# Designing a minibinder against a rubrerythrin diiron-binding domain

The target was a rubrerythrin diiron-binding domain-containing protein from an Acidobacteriota bacterium.

Target sequence: MKRHFSSLTGPEALRIAIAIEDRNADTYRQLADLFSHFCPESPTLASTFSELSSTERQHSIALSTRYLERYGTVNAGIAEEDIRDFIEVPRFEVADIVAAIETGSPGSARRIALEIAAAAERSALHYYERLAVVALDPQMKSLYQEFASFEQEHTDWLETELASKYPDLTSPGVPVAKSTTGHD

Starting binder sequence: MSREALIKLLERFFEFLRRRGYTLEEIARQFLFLLREMGISDSEAVEVVREFAKTSSSGSEEFREAFEELVR

Predicted starting complex, target first:
Amino acid sequence: MKRHFSSLTGPEALRIAIAIEDRNADTYRQLADLFSHFCPESPTLASTFSELSSTERQHSIALSTRYLERYGTVNAGIAEEDIRDFIEVPRFEVADIVAAIETGSPGSARRIALEIAAAAERSALHYYERLAVVALDPQMKSLYQEFASFEQEHTDWLETELASKYPDLTSPGVPVAKSTTGHD
Amino acid sequence: MSREALIKLLERFFEFLRRRGYTLEEIARQFLFLLREMGISDSEAVEVVREFAKTSSSGSEEFREAFEELVR
Repeated sequence: MKRHFSSLTGPEALRIAIAIEDRNADTYRQLADLFSHFCPESPTLASTFSELSSTERQHSIALSTRYLERYGTVNAGIAEEDIRDFIEVPRFEVADIVAAIETGSPGSARRIALEIAAAAERSALHYYERLAVVALDPQMKSLYQEFASFEQEHTDWLETELASKYPDLTSPGVPVAKSTTGHD
Repeated sequence: MSREALIKLLERFFEFLRRRGYTLEEIARQFLFLLREMGISDSEAVEVVREFAKTSSSGSEEFREAFEELVR
């Protein structure tokens, strides 16, 4: 049985949060690099994900700073793989994005990448929301509420972006692009 | 897509994956996924990768062998 969120110590919960932000930053950097390399004629694709990556990196730095201030050198003992016990981690294959670029259109690849980002932001949002509910330390509860607000802002923007450009693919609860390899 | 254009795409794809630390075996798997998604049969994919191995600066005999092992 997986550990319950309420069993996380303060250092463990914050270490996982840092790891989530770093993973998201890395995912967005990979997408930015991919679009820069394979779609240089559409620079807004790369710049969108580069900005998202930079924002997530700033979040990681802010949380790491708070970790040092609050817990000093306390070792949380959380492994990278333990993240999967608490959130869903979105995954993609580089080949799937490249295939969408080459057989579909840059718009199809953009949609797939935005859906990956939305899933990542929604997972982070759920993590912070649940931590904010169970945290006993008022300062930590406030921190997690603040970061839930940041992730909500990102989620809202991504879902609006998907709805305005791909309205038939954003029907409630249907991950159509996830089940296809970038056809659209 | 012409064979020449496909080889150039595969060169860019190979370089991208190598810079990100993929092993030759992992790159070969990504090649197979990409070529299948583009509608290329496995037998044609083998011919394409043989040409890639001979004509591309990114190609090698070791890579060709890794790819053909996957298709086997």

All structures and binding outcomes described here were computed, and none was measured in an experiment.

## Leu34→Ile

With Leu34→Ile, predicted binding weakened sharply relative to the starting design, which served as the reference. Leu34, in the binder's second helix, had packed against target Val98 and Ala99, whereas the variant could not be placed reliably on the target. Isoleucine is equally hydrophobic but branches nearer the backbone, so shape probably mattered here.

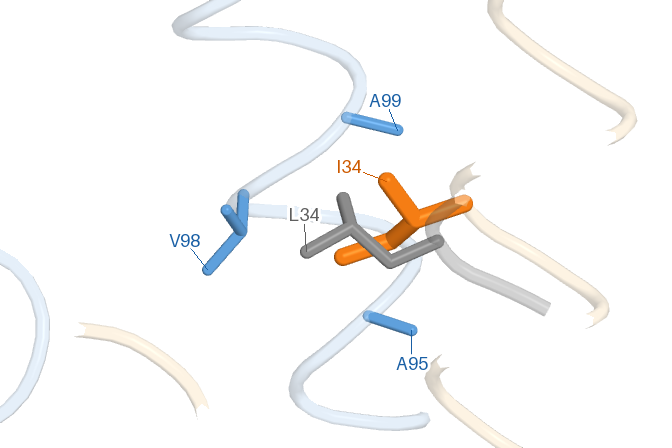
Leu34→Ile beside target Ala95, Val98 and Ala99, with the old side chain gray, the new one orange and target residues blue. Dashes in these pictures mark polar contacts in a single prediction; the description keeps to bonds found in a majority of the models.

## Arg12→Tyr, Leu17→Thr and Arg19→Glu

Together, Arg12→Tyr, Leu17→Thr and Arg19→Glu greatly weakened predicted binding, leaving no credible complex. In the binder's first helix, both arginines had hydrogen-bonded with target His37, and Leu17 had rested on target Val94. Either altered polar contacts or lost hydrophobic surface could have been responsible.

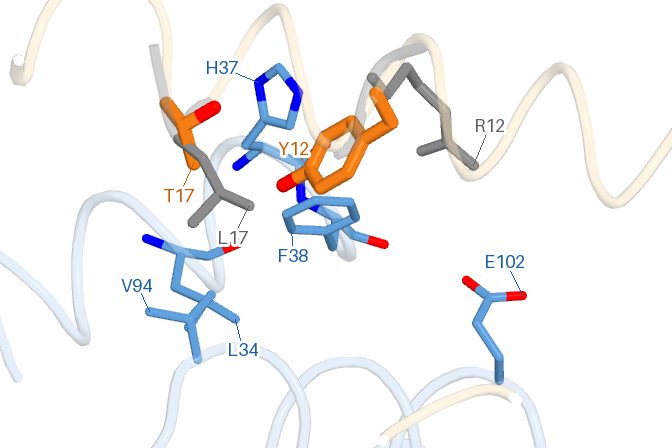
Arg12→Tyr and Leu17→Thr, overlaid on the earlier pose near target His37, Phe38 and Val94.

## Leu17→Phe, Gln30→Leu and Glu37→Gln

The computed verdict on Leu17→Phe, Gln30→Leu and Glu37→Gln was much reduced binding, with no dependable pose. Binder Gln30 had hydrogen-bonded to target Glu93 and the backbone of Ala95, which a leucine side chain cannot do. Phenylalanine added bulk where Leu17 had met target Val94. Any benefit from removing binder Glu37's charge near target Asp96 was hidden in the combination.

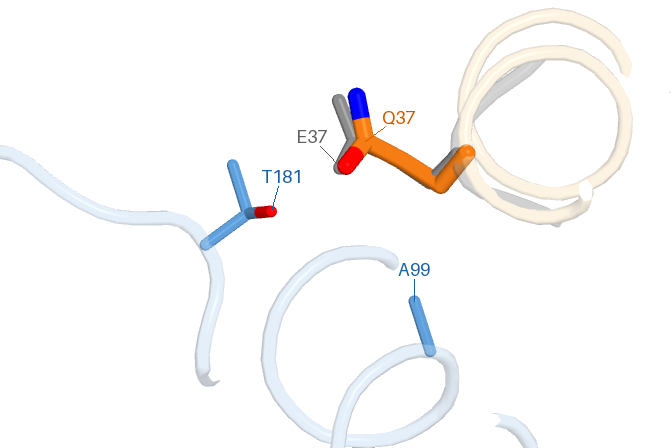
Glu37→Gln, overlaid on the earlier pose with target Ala99 and Thr181.

## Met1→Leu, Leu17→Glu and Leu34→Asn

Applied to this binder, Met1→Leu, Leu17→Glu and Leu34→Asn were predicted to be highly detrimental, and no convincing binding mode emerged. Met1 had only grazed target Glu102. The likelier cause was putting polar groups in place of the two leucines that had covered target Val94, Val98 and Ala99.

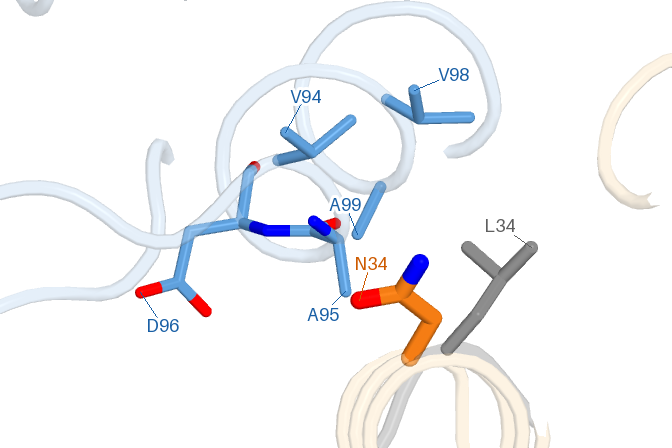
Leu34→Asn, overlaid on the earlier pose near target Ala95, Val98 and Ala99.

## Arg20→Trp, Tyr22→Trp and Leu34→Tyr

With Arg20→Trp, Tyr22→Trp and Leu34→Tyr, modelled binding fell steeply and the binder's placement became uncertain. Arg20 had packed on target Gln30 and formed a salt bridge with target Asp33, while the loop residue Tyr22 had brushed target Gln30 and Val94. Three larger side chains, one at the already sensitive binder position 34, may have crowded the interface.

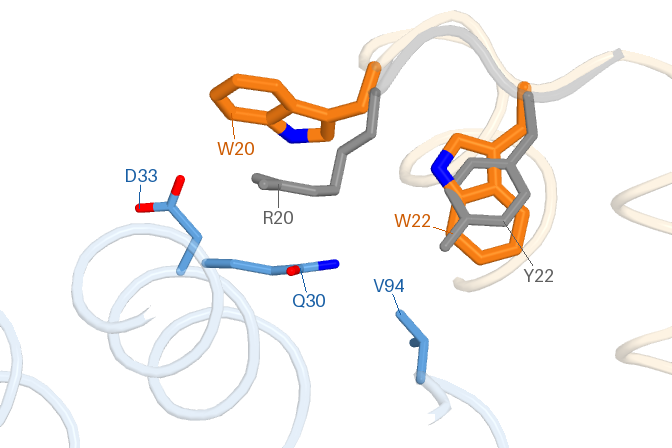
Arg20→Trp and Tyr22→Trp, overlaid on the earlier pose near target Gln30, Asp33 and Val94.

## Phe13→Asn

Phe13→Asn severely weakened predicted binding. From the first helix, Phe13 had packed against target Phe38, Val94, Ala95 and Val98, and without it no reliable complex was found. A small polar amide was presumably a poor substitute for an aromatic ring on this nonpolar patch.

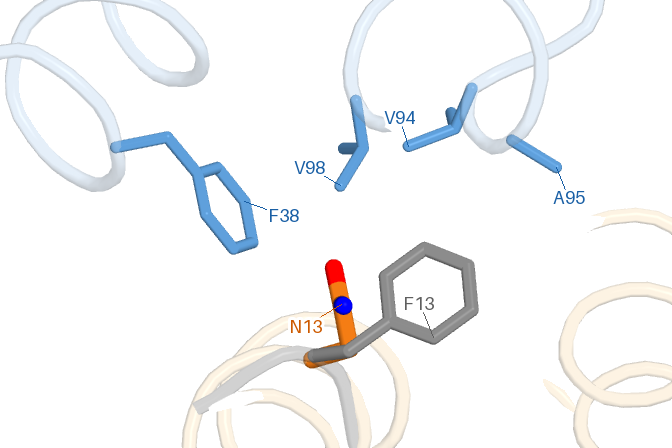
Phe13→Asn, overlaid on the earlier pose among target Phe38, Val94, Ala95 and Val98.

## Arg19→Lys

The verdict on Arg19→Lys was essentially unchanged predicted binding. Lysine kept the positive charge but lost arginine's hydrogen bond to target His37 and found no steady partner. Elsewhere, binder Gln30 gained a hydrogen bond to the backbone of target Val94. The lost bond therefore seemed dispensable or readily offset, and the change was not kept.

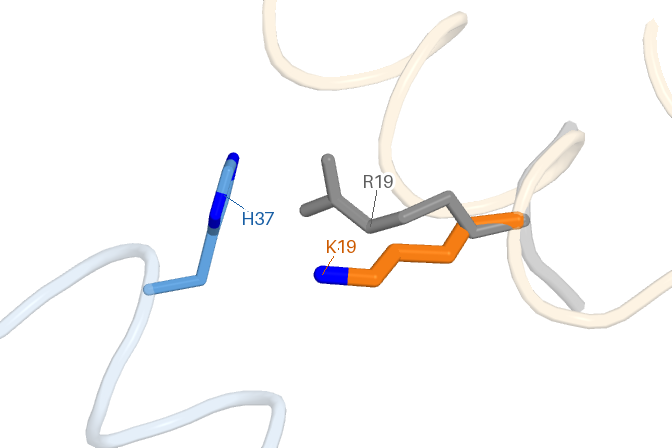
Arg19→Lys beside target His37.

## Met38→Tyr

Applied to the reference, still the starting design, Met38→Tyr was predicted to be very harmful to binding. Met38, in the second helix, had packed on target Thr103, but the variant had no trustworthy pose. Tyrosine's rigid, hydroxyl-tipped side chain may have fitted poorly, though the contacts could not establish why.

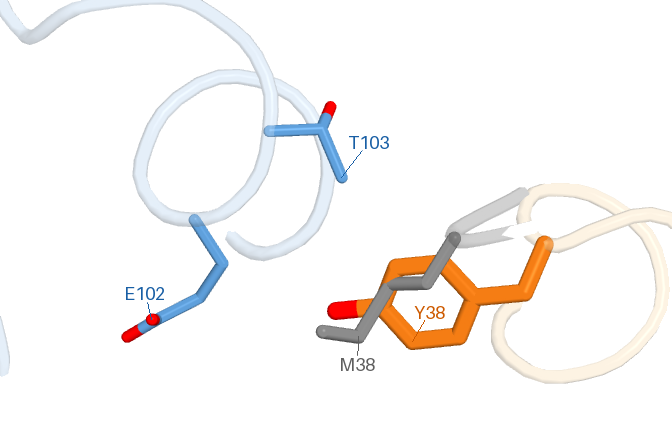
Met38→Tyr near target Glu102 and Thr103.

## Arg20→Gln

With Arg20→Gln, predicted binding improved greatly, and this variant became the reference. The salt bridge to target Asp33 disappeared, and glutamine only lightly touched that residue and target Gln30. Binder Gln30 gained a hydrogen bond to the backbone of target Val94, while binder Leu9 lost its packing on target Phe38.

These contacts did not explain the gain, especially as the same backbone bond had appeared with Arg19→Lys without benefit. Evidently a salt bridge was no guarantee that a residue suited its position.

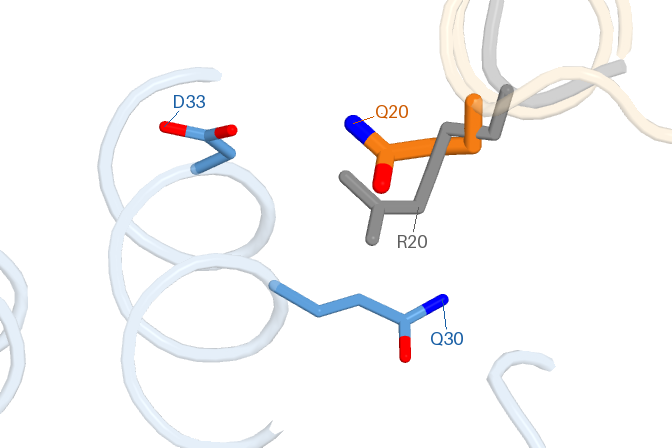
Arg20→Gln beside target Gln30 and Asp33.

## Phe33→Ile, Glu37→Asn and Met38→Phe

Phe33→Ile, Glu37→Asn and Met38→Phe improved predicted binding, and all three second-helix changes were carried into a new reference. Ile33 kept phenylalanine's contact with target Glu93 and also reached Ala95. Asn37 still packed on target Ala99, but hydrogen-bonded to Asp96 where glutamate had placed like charges together. Binder Phe38 extended methionine's contact with target Thr103 to Ala99 and Glu102.

Binder Arg29 also gained a salt bridge with target Glu93, while Phe13 lost contact with target Val94. Less repulsion and broader packing were both plausible causes, but no change was tested alone. The contrast with Met38→Tyr hinted that the hydroxyl, more than the ring, had been the problem, although the surrounding sequence also differed.

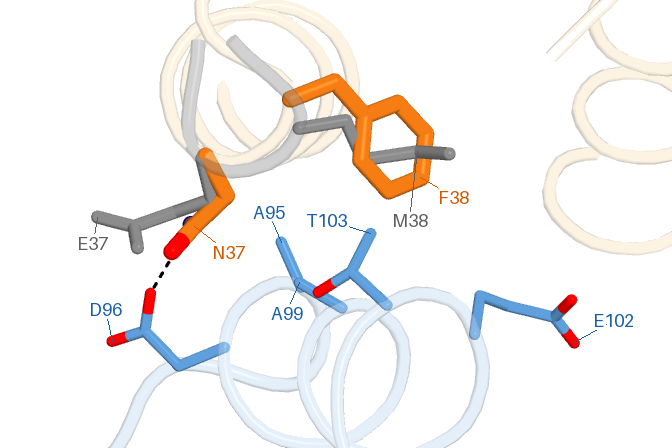
Glu37→Asn and Met38→Phe near target Asp96, Ala99, Glu102 and Thr103.

## Met1→Arg, Gln30→Glu and Thr55→Val

The computed verdict on Met1→Arg, Gln30→Glu and Thr55→Val was about the same binding, so the reference stood. Arg1 formed a salt bridge with target Glu102, where methionine had no steady contact. Binder Glu30 retained the hydrogen bonds to the backbone of target Val94 and Ala95, but traded the one to Glu93 for packing and a like-charge pairing. Binder Phe13 regained target Val94, and position 55, in the third helix, had no lasting target contact either way. Gains and losses may have cancelled, or all may have been small.

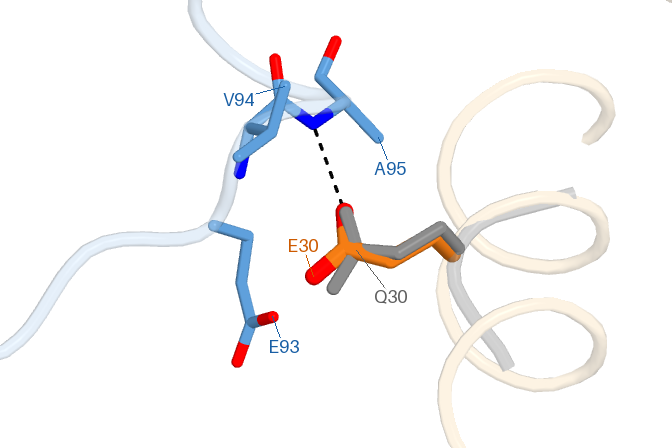
Gln30→Glu beside target Glu93, Val94 and Ala95.

## Met1→Arg

Applied alone, Met1→Arg was predicted to be neutral for binding and was not kept. This time arginine hydrogen-bonded to the backbone of target Glu102. A contact from a flexible chain end probably added little, which also suggested that arginine had not masked a large penalty from Gln30→Glu.

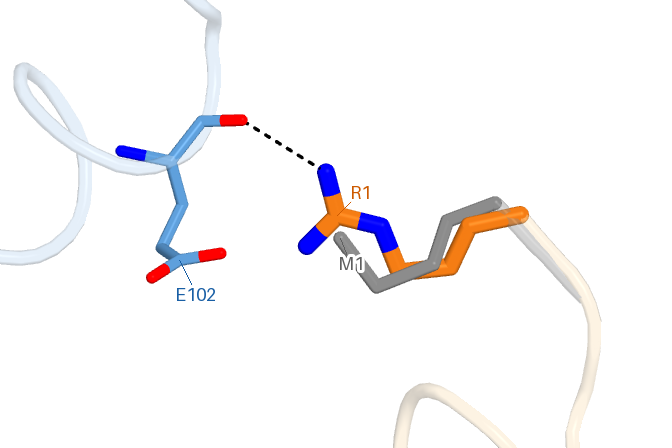
Met1→Arg beside target Glu102.

## Gln20→Val, Tyr22→Glu and Phe38→Trp

With Gln20→Val, Tyr22→Glu and Phe38→Trp, predicted binding weakened substantially. In the current reference, Gln20 had hydrogen-bonded to target Asp33 and Tyr22 to target Gln30, and both bonds were lost. Trp38 touched target Glu102 but no longer Ala99 or Thr103, so a bigger ring gave narrower contact. Binder Glu26 also came close to the like-charged target Glu93. Any of these could have contributed.

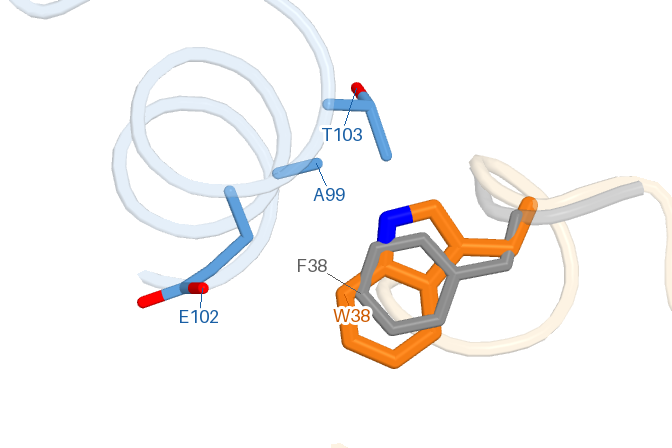
Phe38→Trp near target Ala99, Glu102 and Thr103.

## Phe16→Ala, Gln30→Val and Asn37→Leu

Phe16→Ala, Gln30→Val and Asn37→Leu sharply weakened modelled binding, leaving the pose unresolved. Binder Phe16 had spanned target Asp33, Leu34, His37, Phe38 and Val94, far more than alanine could cover. The other changes removed the amides that had bonded around target Glu93 to Asp96. Packing and polar losses could not be separated.

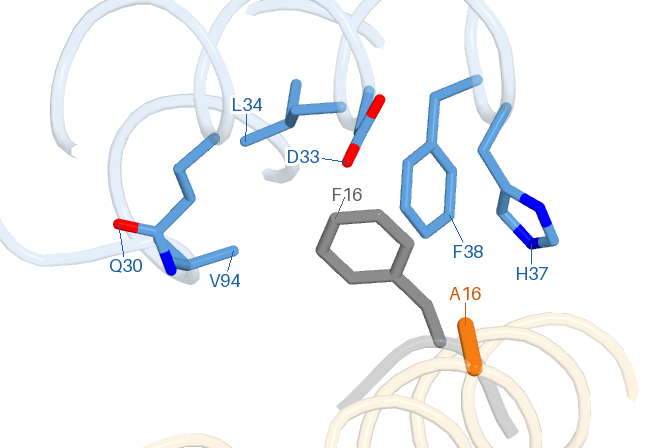
Phe16→Ala, overlaid on the earlier pose near target Asp33, Leu34, His37, Phe38 and Val94.

## Leu17→Gly

The verdict on Leu17→Gly was greatly reduced predicted binding, with no reliable placement on the target. Glycine removed the side chain that had packed on target Val94 and may also have destabilized the first helix. This isolated change showed the position to be sensitive, consistent with the earlier variants carrying threonine, phenylalanine or glutamate there.

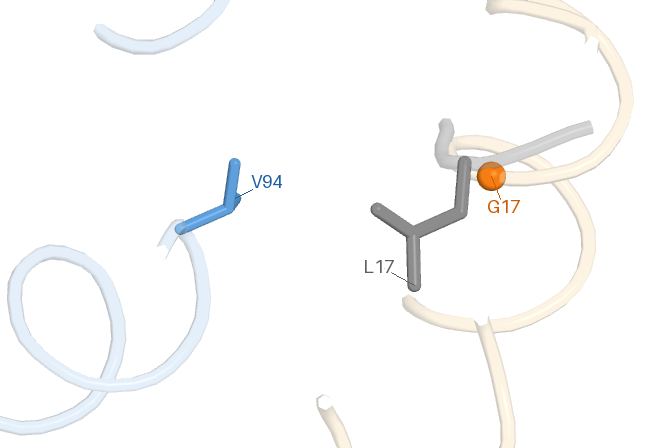
Leu17→Gly, overlaid on the earlier pose beside target Val94.

## The resulting design

The best design combined Arg20→Gln, Phe33→Ile, Glu37→Asn and Met38→Phe. It was predicted to bind far better than the starting design, with a confidently modelled interface.

Final binder sequence: MSREALIKLLERFFEFLRRQGYTLEEIARQFLILLRNFGISDSEAVEVVREFAKTSSSGSEEFREAFEELVR

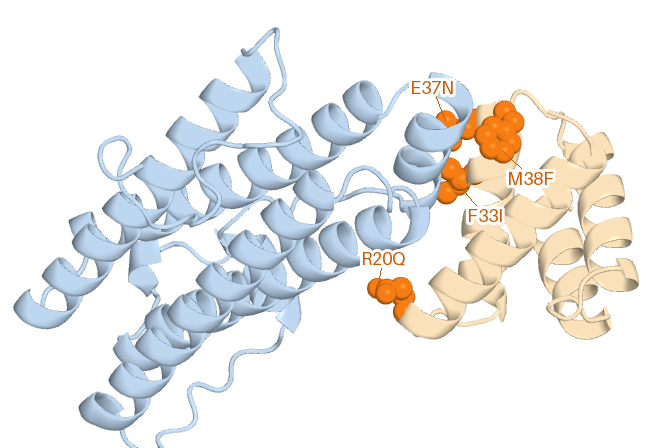
The final complex, with the target pale blue, the binder pale orange and side chains differing from the start as orange spheres.

## What the target wanted from a binder

The predictions favored well-fitted hydrophobic side chains over target Leu34, Phe38, Val94, Ala95, Val98 and Ala99. Binder Phe13, Leu17 and Leu34 each proved sensitive to a single change, while Phe16 made broad contacts and Leu9 added packing. Ile33 and Phe38 extended the binder's coverage, though their support came from a combined variant.

Around this patch, the predictions favored neutral amides on the binder: Gln20 by target Asp33, Asn37 by target Asp96, and Gln30 by target Glu93 and the adjoining backbone, where glutamate was also tolerated. Binder Arg12, Arg19, Tyr22 and Arg29 supplied further polar contacts, although lysine served about as well at 19.

The predictions argued against shrinking the central hydrophobic residues or making them polar, against isoleucine at binder position 34, and against tyrosine and probably tryptophan at 38. They also discouraged arginine at 20, despite its salt bridge, and offered no reward for an added contact at the binder's amino terminus.